Side chains at the interface of a minibinder and TsaE

The target was the tRNA threonylcarbamoyladenosine biosynthesis protein TsaE from Pseudomonadota.

Target sequence: MTWTGVLETPAATARCATLLAPLLRAGDVIALQGDLGAGKTAFARALIQALHAGEEVPSPTFNLVLTYEPADPGAPVIWHFDLYRLERPEDAYELGIEEAFDDAISLIEWPDRLGRLLPDHHLEIRLQMGRRETSRRIEIRVPDGDLARFRSALEAMGLEPVHAEAGDT

Starting binder sequence: SALDLVEEDLAELLEIDNSPQFQDMRARRLKRIARLRAAGSEDAARRYARQFARYLRRVADRRGNPDLQALAERYARRVARQ

Predicted complex (target, then binder):
Amino acid sequence: MTWTGVLETPAATARCATLLAPLLRAGDVIALQGDLGAGKTAFARALIQALHAGEEVPSPTFNLVLTYEPADPGAPVIWHFDLYRLERPEDAYELGIEEAFDDAISLIEWPDRLGRLLPDHHLEIRLQMGRRETSRRIEIRVPDGDLARFRSALEAMGLEPVHAEAGDT
Amino acid sequence: SALDLVEEDLAELLEIDNSPQFQDMRARRLKRIARLRAAGSEDAARRYARQFARYLRRVADRRGNPDLQALAERYARRVARQ
């Protein structure tokens, strides 16, 4: 089920991340879609900050992924993938993507680079430029089984469900 | 224990291929192993060891290194007995 709305300012976009973050669990995969410059990286960083993610764990040999260990040892690790430069989907295995899918919250920019490696069960967030330089159109697609978990936050974001066009027959 | 097997295999891996990528991966996994030991769940430890077997298989196949492939096969058999 897809929810959509217009976010008039960068602060409104960051607030969506703040409302979403406490609902995320280990094993969740968040696919971040949208054109270059549409704010995917800023949204990912707002999510990481709202999760109270602790120290960034650098990987000087893996430029496509950063991991964040939360201050609360019971909270899941967060993996942030920016796959713009991923050449082949199978190269993601050495980045540790299966470990992330098993044990962590995965934030994935440019998820189409994974092809069939992207799990079918994922949250999809699409950001597009709005009418003004500061505005964005957002779409959040929630997996069928997860709607009850996310509904109140989606409503608090001011988003509306998208109705499928019905045939008249 | 299942985590001891992972730690031993990480050391053998670096003897075969001491690349910066494997050094970084080992460092990250040792931190994860420490957290898993502190948690004390045998089921979580075995799941992690099996995940590492998948990782090692993927990497050995992609690099085509026979020594890595032999290590991955030997490790998978040891983990299956856990």
């Amino acid at each position: 089920m897809t929810w959509t709305g217009v976010l008039e300012t960068p602060a409104a976009t960051a607030r969506c991340a703040t409302l979403l973050a406490p609902l995320l669990r280990a094993g969740d995969v968040i696919a971040l879609q949208g054109d270059l410059g549409a704010g995917k990286t800023a949204f990912a960083r707002a999510l990481i900050q709202a999760l109270h993610a602790g120290e960034e764990v650098p990987s000087p040999t893996f430029n496509l992924v950063l991991t964040y260990e939360p201050a609360d040892p019971g909270a899941p690790v967060i993996w942030h993938f920016d796959l713009y430069r991923l050449e082949r989907p199978e190269d993601a295995y050495e980045l540790g993507i299966e470990e992330a899918f098993d044990d962590a919250i995965s934030l994935i920019e440019w998820p189409d680079r994974l092809g069939r490696l992207l799990p079918d069960h994922h949250l999809e967030i699409r950001l597009q430029m709005g009418r003004r330089e500061t505005s964005r159109r957002i779409e959040i697609r929630v997996p069928d089984g997860d709607l009850a978990r996310f509904r109140s936050a989606l409503e608090a974001m001011g988003l509306e469900p998208v109705h499928a066009e019905a045939g008249d027959t | 224990s299942a985590l001891d097997l992972v730690e031993e295999d990480l050391a053998e891996l670096l003897e075969i291929d001491n690349s910066p990528q494997f050094q970084d991966m080992r460092a990250r996994r040792l931190k994860r192993i420490a957290r898993l030991r502190a948690a004390g769940s045998e089921d979580a430890a075995r799941r992690y060891a099996r995940q590492f077997a998948r990782y090692l298989r993927r990497v050995a196949d992609r690099r085509g290194n026979p020594d890595l492939q032999a290590l991955a096969e030997r490790y998978a058999r040891r983990v299956a007995r856990q």

Everything said here about binding was inferred from computed structures, and nothing was measured.

The first mutant carried R62V, in the binder's third helix, and was predicted to bind the target better. The arginine had formed a salt bridge with the target's D91, but it also lay near the like charge of the target's R88. Valine gave up the bridge and kept the packing against the target's E90, while the binder's F22 and R54 gained contacts. Relief of repulsion may have helped. This became the working design.

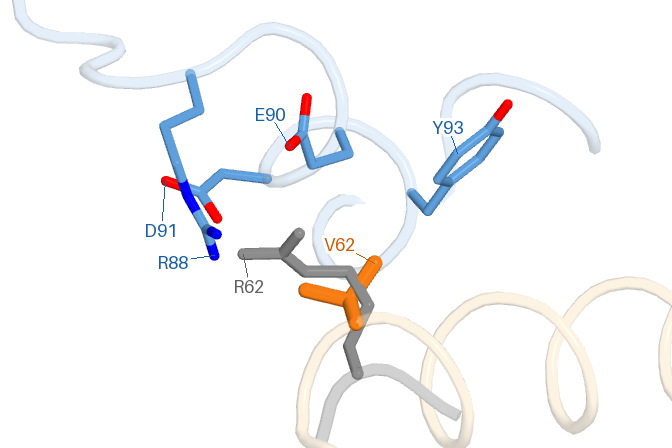
R62V near the target's R88, E90, D91 and Y93, with the old side chain gray, the new one orange and target residues blue. Only one of the repeated predictions is pictured each time, with dashes for its possible hydrogen bonds; only those that persist from model to model count as bonds in the text.

M25K, in the second helix, rendered the binder far less potent in the prediction, and no reliable bound arrangement emerged. The methionine had only grazed the target's E94, so its contacts did not explain so large a loss.

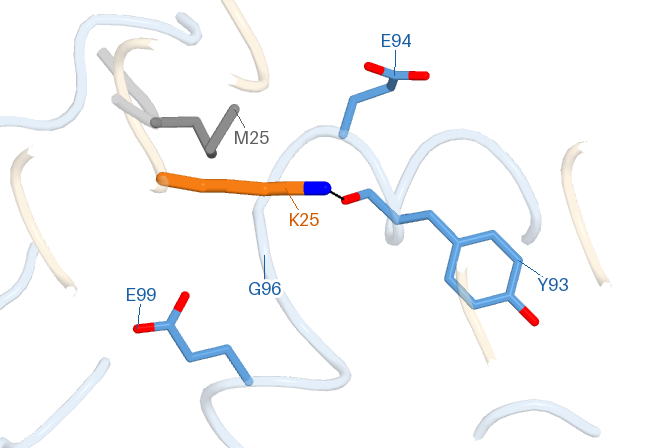
M25K beside the target's Y93, E94, G96 and E99.

R28F, R29Y and R35W together probably impaired binding severely, leaving the complex uncertain. All three arginines lay on the second helix, where R28 and R29 had paired with the target's E99, and R35 with its E69. Aromatic rings cannot replace those salt bridges, though the blame could not be divided among them.

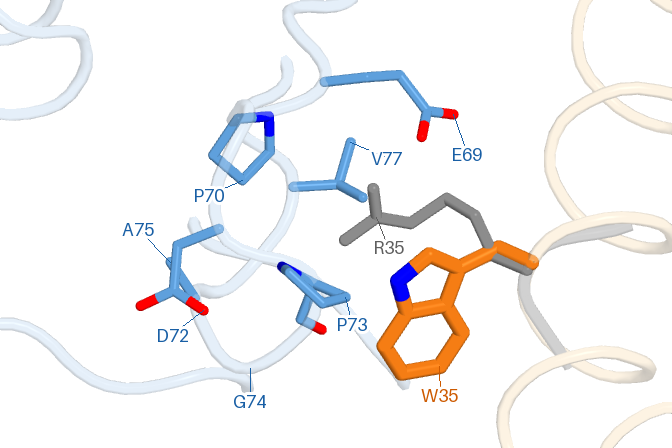
R35W, laid onto the earlier pose, by the target's E69, P70, P73 and A75.

The binder was next changed by R35S, R58L and R63I. What followed was a large predicted impairment, with no dependable placement on the target. These arginines had bridged to the target's E69, E98 and E94, respectively. Uncharged replacements presumably left that acidic surface short of partners.

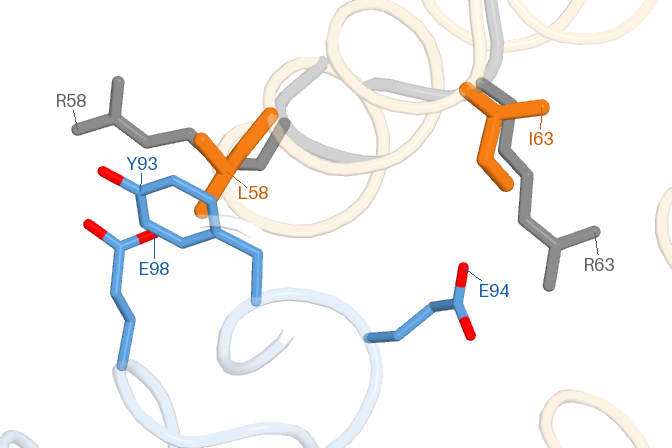
R58L and R63I, laid onto the earlier pose, by the target's Y93, E94 and E98.

The computed verdict on Q21L, Y48I and V59I was greatly reduced binding. The new L21 packed against the target's E94, and I59 reached its Y93. But isoleucine at 48, in the third helix, lost the tyrosine's packing and hydrogen bond with the target's E99, and the binder's R28 let go of the target's W79 and E99. Extra greasy contact apparently did not compensate.

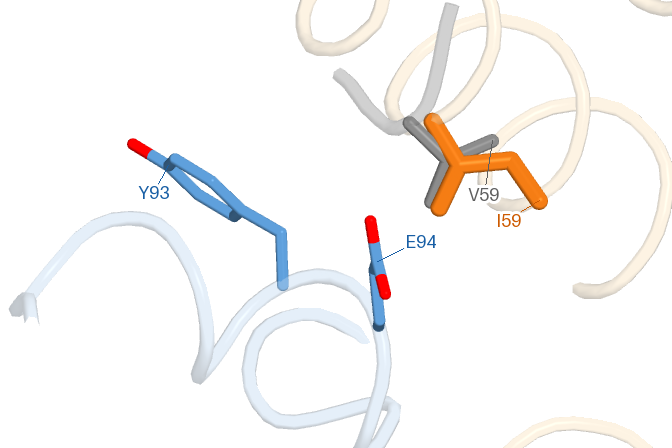
V59I beside the target's Y93 and E94.

Against the target, R28A made for a worse binder in the model. Arginine had laid its long chain against the target's T67 and W79 and paired its charged tip with E99. Alanine could do neither. The binder's R32 picked up a bridge to the target's E99, perhaps softening the loss. Being a lone substitution, this showed that R28 itself mattered.

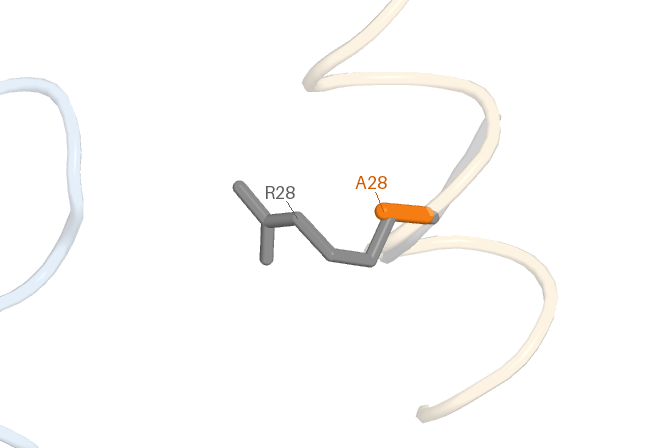
R28A, with the old binder laid onto the new pose and no target residue near enough to draw.

The mutant with R29E, R58D and R63Y was predicted to bind far worse, and could not be placed with confidence. The arginines had paired with the target's E99, E98 and E94. All those bridges were forfeited, and the new acids probably faced repulsion from the target's glutamates.

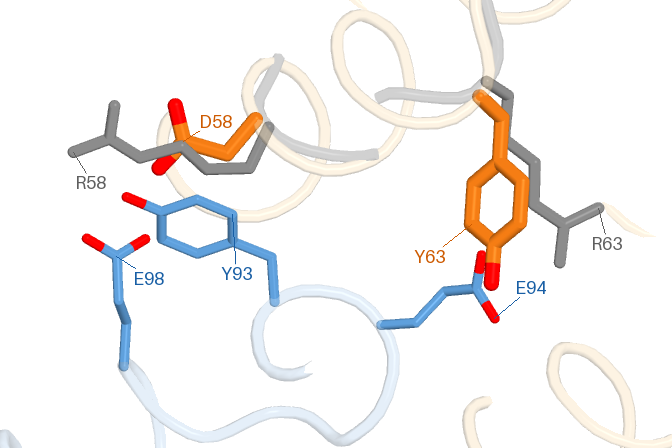
R58D and R63Y, laid onto the earlier pose, by the target's Y93, E94 and E98.

Y75F, in the fourth helix, left the binder's expected potency about the same. Neither ring kept in touch with the target, so the hydroxyl apparently mattered little. The substitution was not kept.

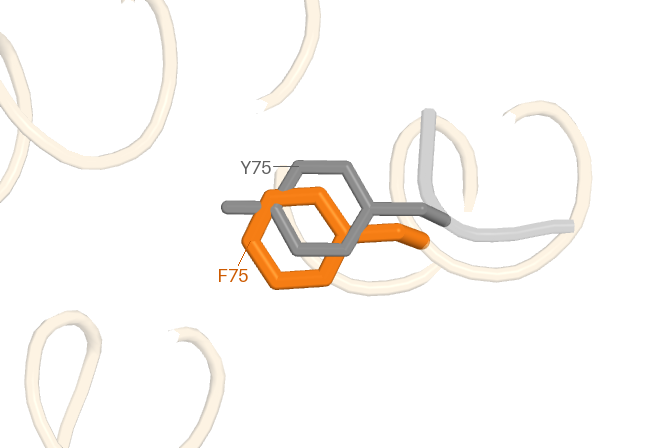
Y75F, with no target residue near enough to draw.

Q21R, F22L and R32K, all in the second helix, probably made little difference to binding. R21 gained a salt bridge with the target's E94 and packed against its L95, but L22 only brushed the E94 that phenylalanine had leaned on. Position 32 stayed marginal, and the binder's Y48 lost its hydrogen bond. Gains and losses may have cancelled, and the working design stood.

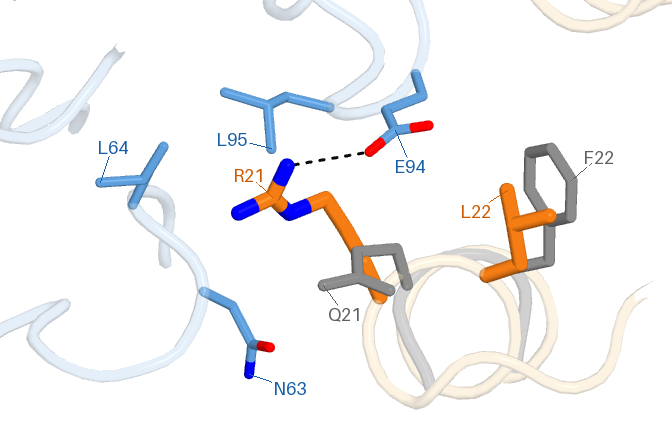
Q21R and F22L near the target's N63, L64, E94 and L95.

Then came R28E, R35K and R58K, and with them a steep predicted impairment and no trustworthy complex. Glutamate at 28 put a negative charge where arginine had paired with the target's E99. The lysines kept their charge but lacked arginine's broad hydrogen-bonding tip, which R35 had probably used on the backbone of the target's P70 and P73. Their share of the loss was unknown.

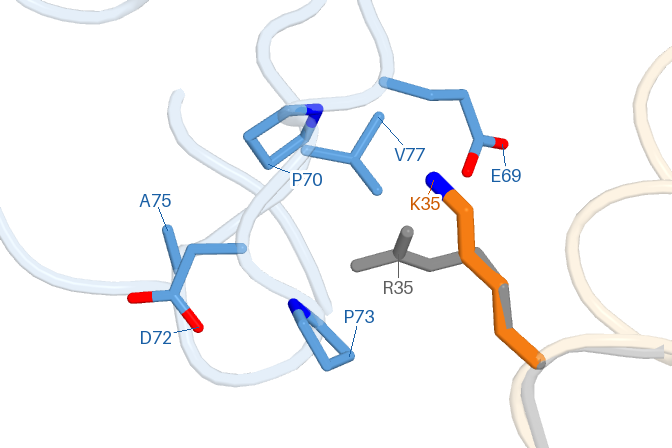
R35K, laid onto the earlier pose, by the target's E69, P70, P73 and A75.

For R28Y, Y55N and R63K, the modelled verdict was sharply reduced binding, with the binder's position unresolved. Y55, on the third helix, had packed against the target's E94 and G96 and hydrogen-bonded to the E94 backbone. Asparagine was likely too short to do the same, and tyrosine at 28 offered no charge to the target's E99. The lysine's effect could not be separated out.

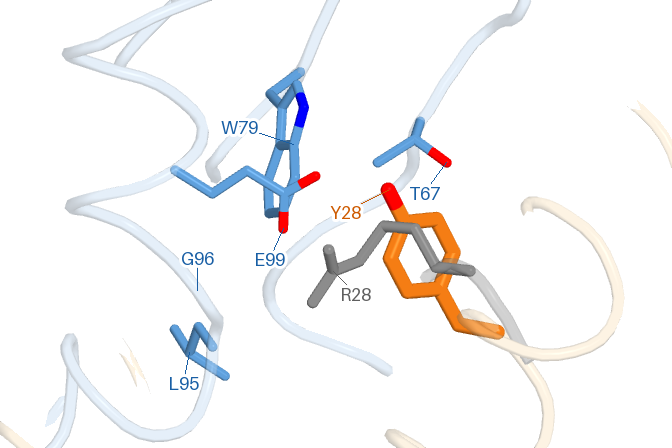
R28Y near the target's T67, W79, L95, G96 and E99.

A11E made for an essentially unchanged binder in the prediction. This first-helix position had no lasting target contact with either side chain, which suggested that an added acid was tolerable away from the interface. It was not carried forward.

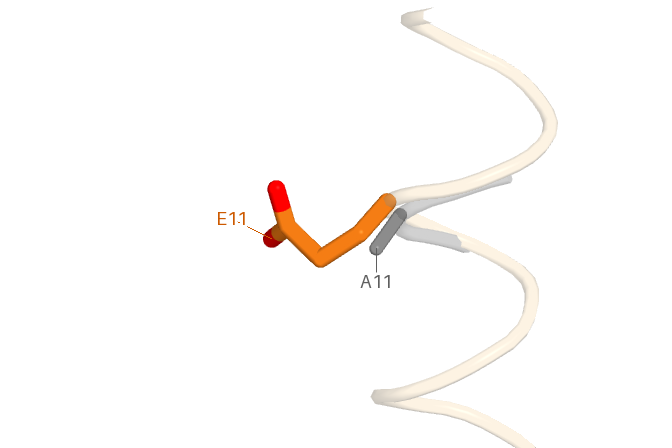
A11E, with no target residue near enough to draw.

The mutant with Q21L, M25R and R29M was computed to bind worse. L21 packed against the target's L95, and R25 formed a bridge with its E99, but M29 lost its own bridge to that glutamate, as did the binder's R28. Moving the charge one helical turn seemed a poor trade. Still, the complex held with arginine at 25, so positive charge alone hardly explained the earlier M25K result.

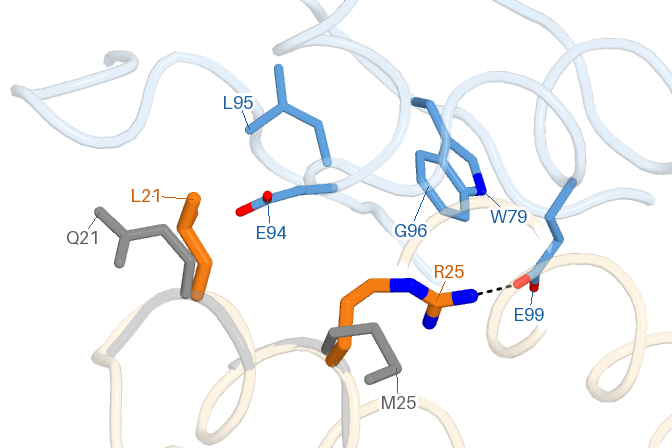
M25R and Q21L near the target's W79, E94, L95 and E99.

D24Q, K31R and R32H rendered the binder more potent, by prediction. Along the second helix, Q24 packed against the target's S59 and P60, where aspartate had made no lasting contact. Lysine at 31 had only skimmed the target's E69, whereas arginine formed a salt bridge with it and packed against V57. H32 remained peripheral, and the binder's R35 gave up its bridge to the target's E69. The credit belonged to the set, which became the working design.

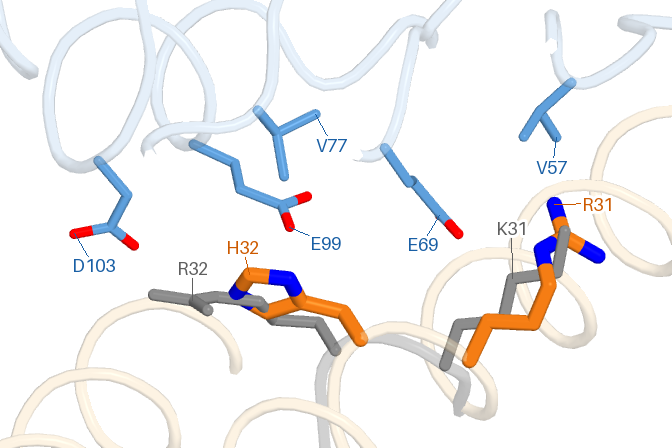
R32H and K31R near the target's V57, E69, V77, E99 and D103.

M25K, R31K and N65S probably weakened binding drastically, and no convincing complex formed. Neither M25 nor the loop residue N65 had been steadily touching the target, while R31 had held its V57 and E69. M25K had already been very costly alone, making it a plausible cause here.

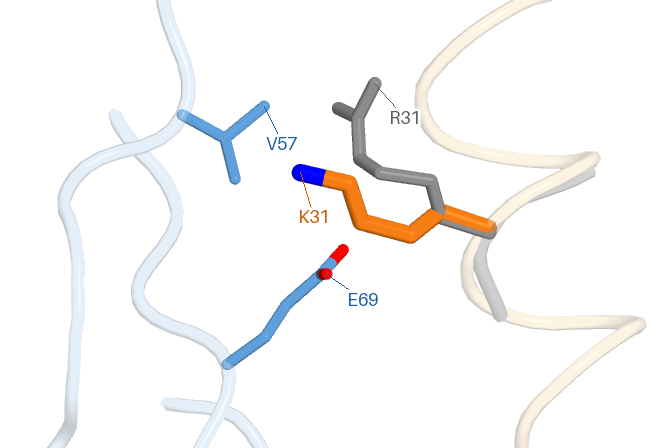
R31K, laid onto the earlier pose, by the target's V57 and E69.

The binder was then changed by R31K, H32R and A44E, and the predicted result was impairment. Lysine lost the arginine's hold on the target's V57 and E69, although the binder's R35 recovered its bridge to the latter. Neither R32 nor the third helix's E44 engaged the target. This supported a role for arginine at 31, without isolating it.

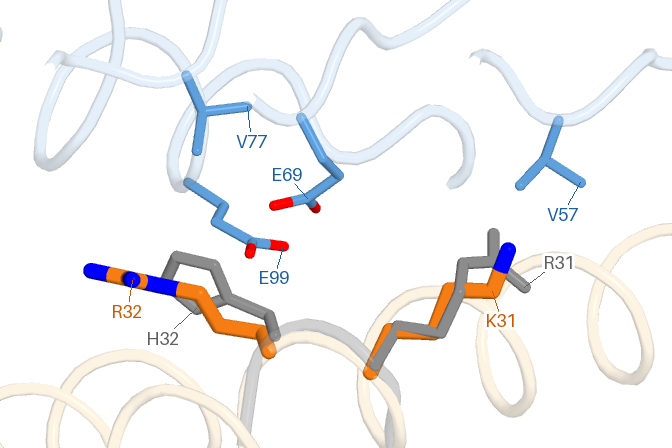
R31K and H32R near the target's V57, E69, V77 and E99.

The predicted verdict on F22E, Q51H and Y55H was much reduced binding. Glutamate at 22 lost the ring's packing against the target's E94 and may have been repelled by it. H51 traded the target's E99 for hydrogen bonds with D102 and D103. H55 still packed against the target's E94, but its backbone hydrogen bond moved to Y93, and the binder's Y48 lost its bond to the target's E99. The new hydrogen bonds did not rescue this mutant.

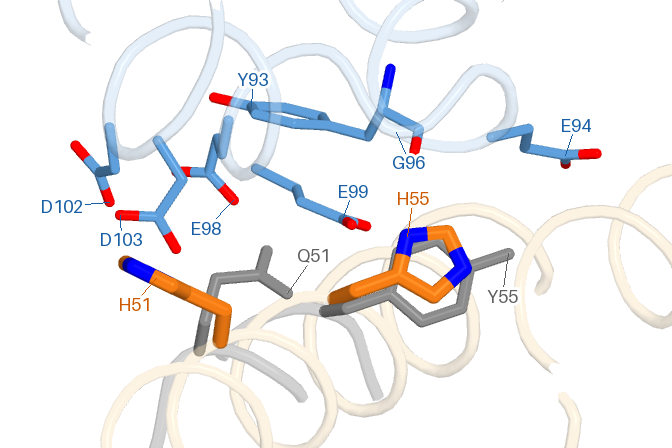
Q51H and Y55H near the target's Y93, E94, E99, D102 and D103.

The best design overall carried R62V, D24Q, K31R and R32H. It had a confidently modelled interface and was predicted to bind far better than the starting binder.

Final binder sequence: SALDLVEEDLAELLEIDNSPQFQQMRARRLRHIARLRAAGSEDAARRYARQFARYLRRVADVRGNPDLQALAERYARRVARQ

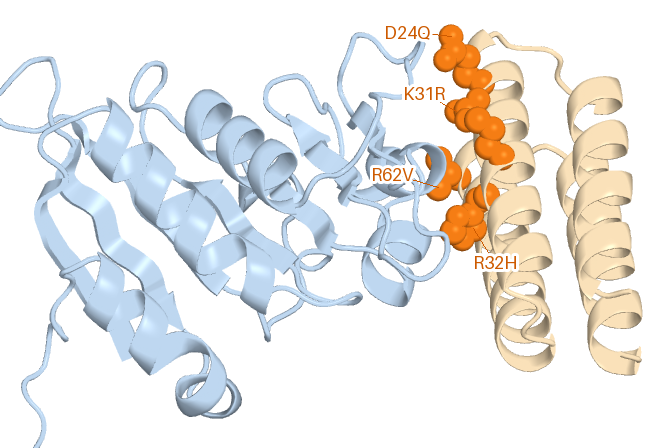
The final complex, with the target pale blue, the binder pale orange and the side chains changed from the start as orange spheres.

What the predictions favored was a positively charged face on the binder's second and third helices, set against the target's acids. Arginines at 28 and 29 met the target's E99, with R28 also covering T67 and W79. The binder's R31 met the target's E69, R54 and R58 met E98, and R63 met E94, while R35 hydrogen-bonded to the backbone of the target's P70 and A75.

Uncharged residues completed the fit. The binder's F22, Y55 and V59 packed around the target's E94, Y48 and Q51 lay against E99, and Q24 rested on S59 and P60. At 62, near the target's R88, valine was preferred to arginine.

The predictions argued against lysine at 25, alanine at 28, acids facing the target's glutamates, and stripping several interface arginines at once. Most positions were changed only in groups, so the clearest individual lessons were those at 25, 28 and 62.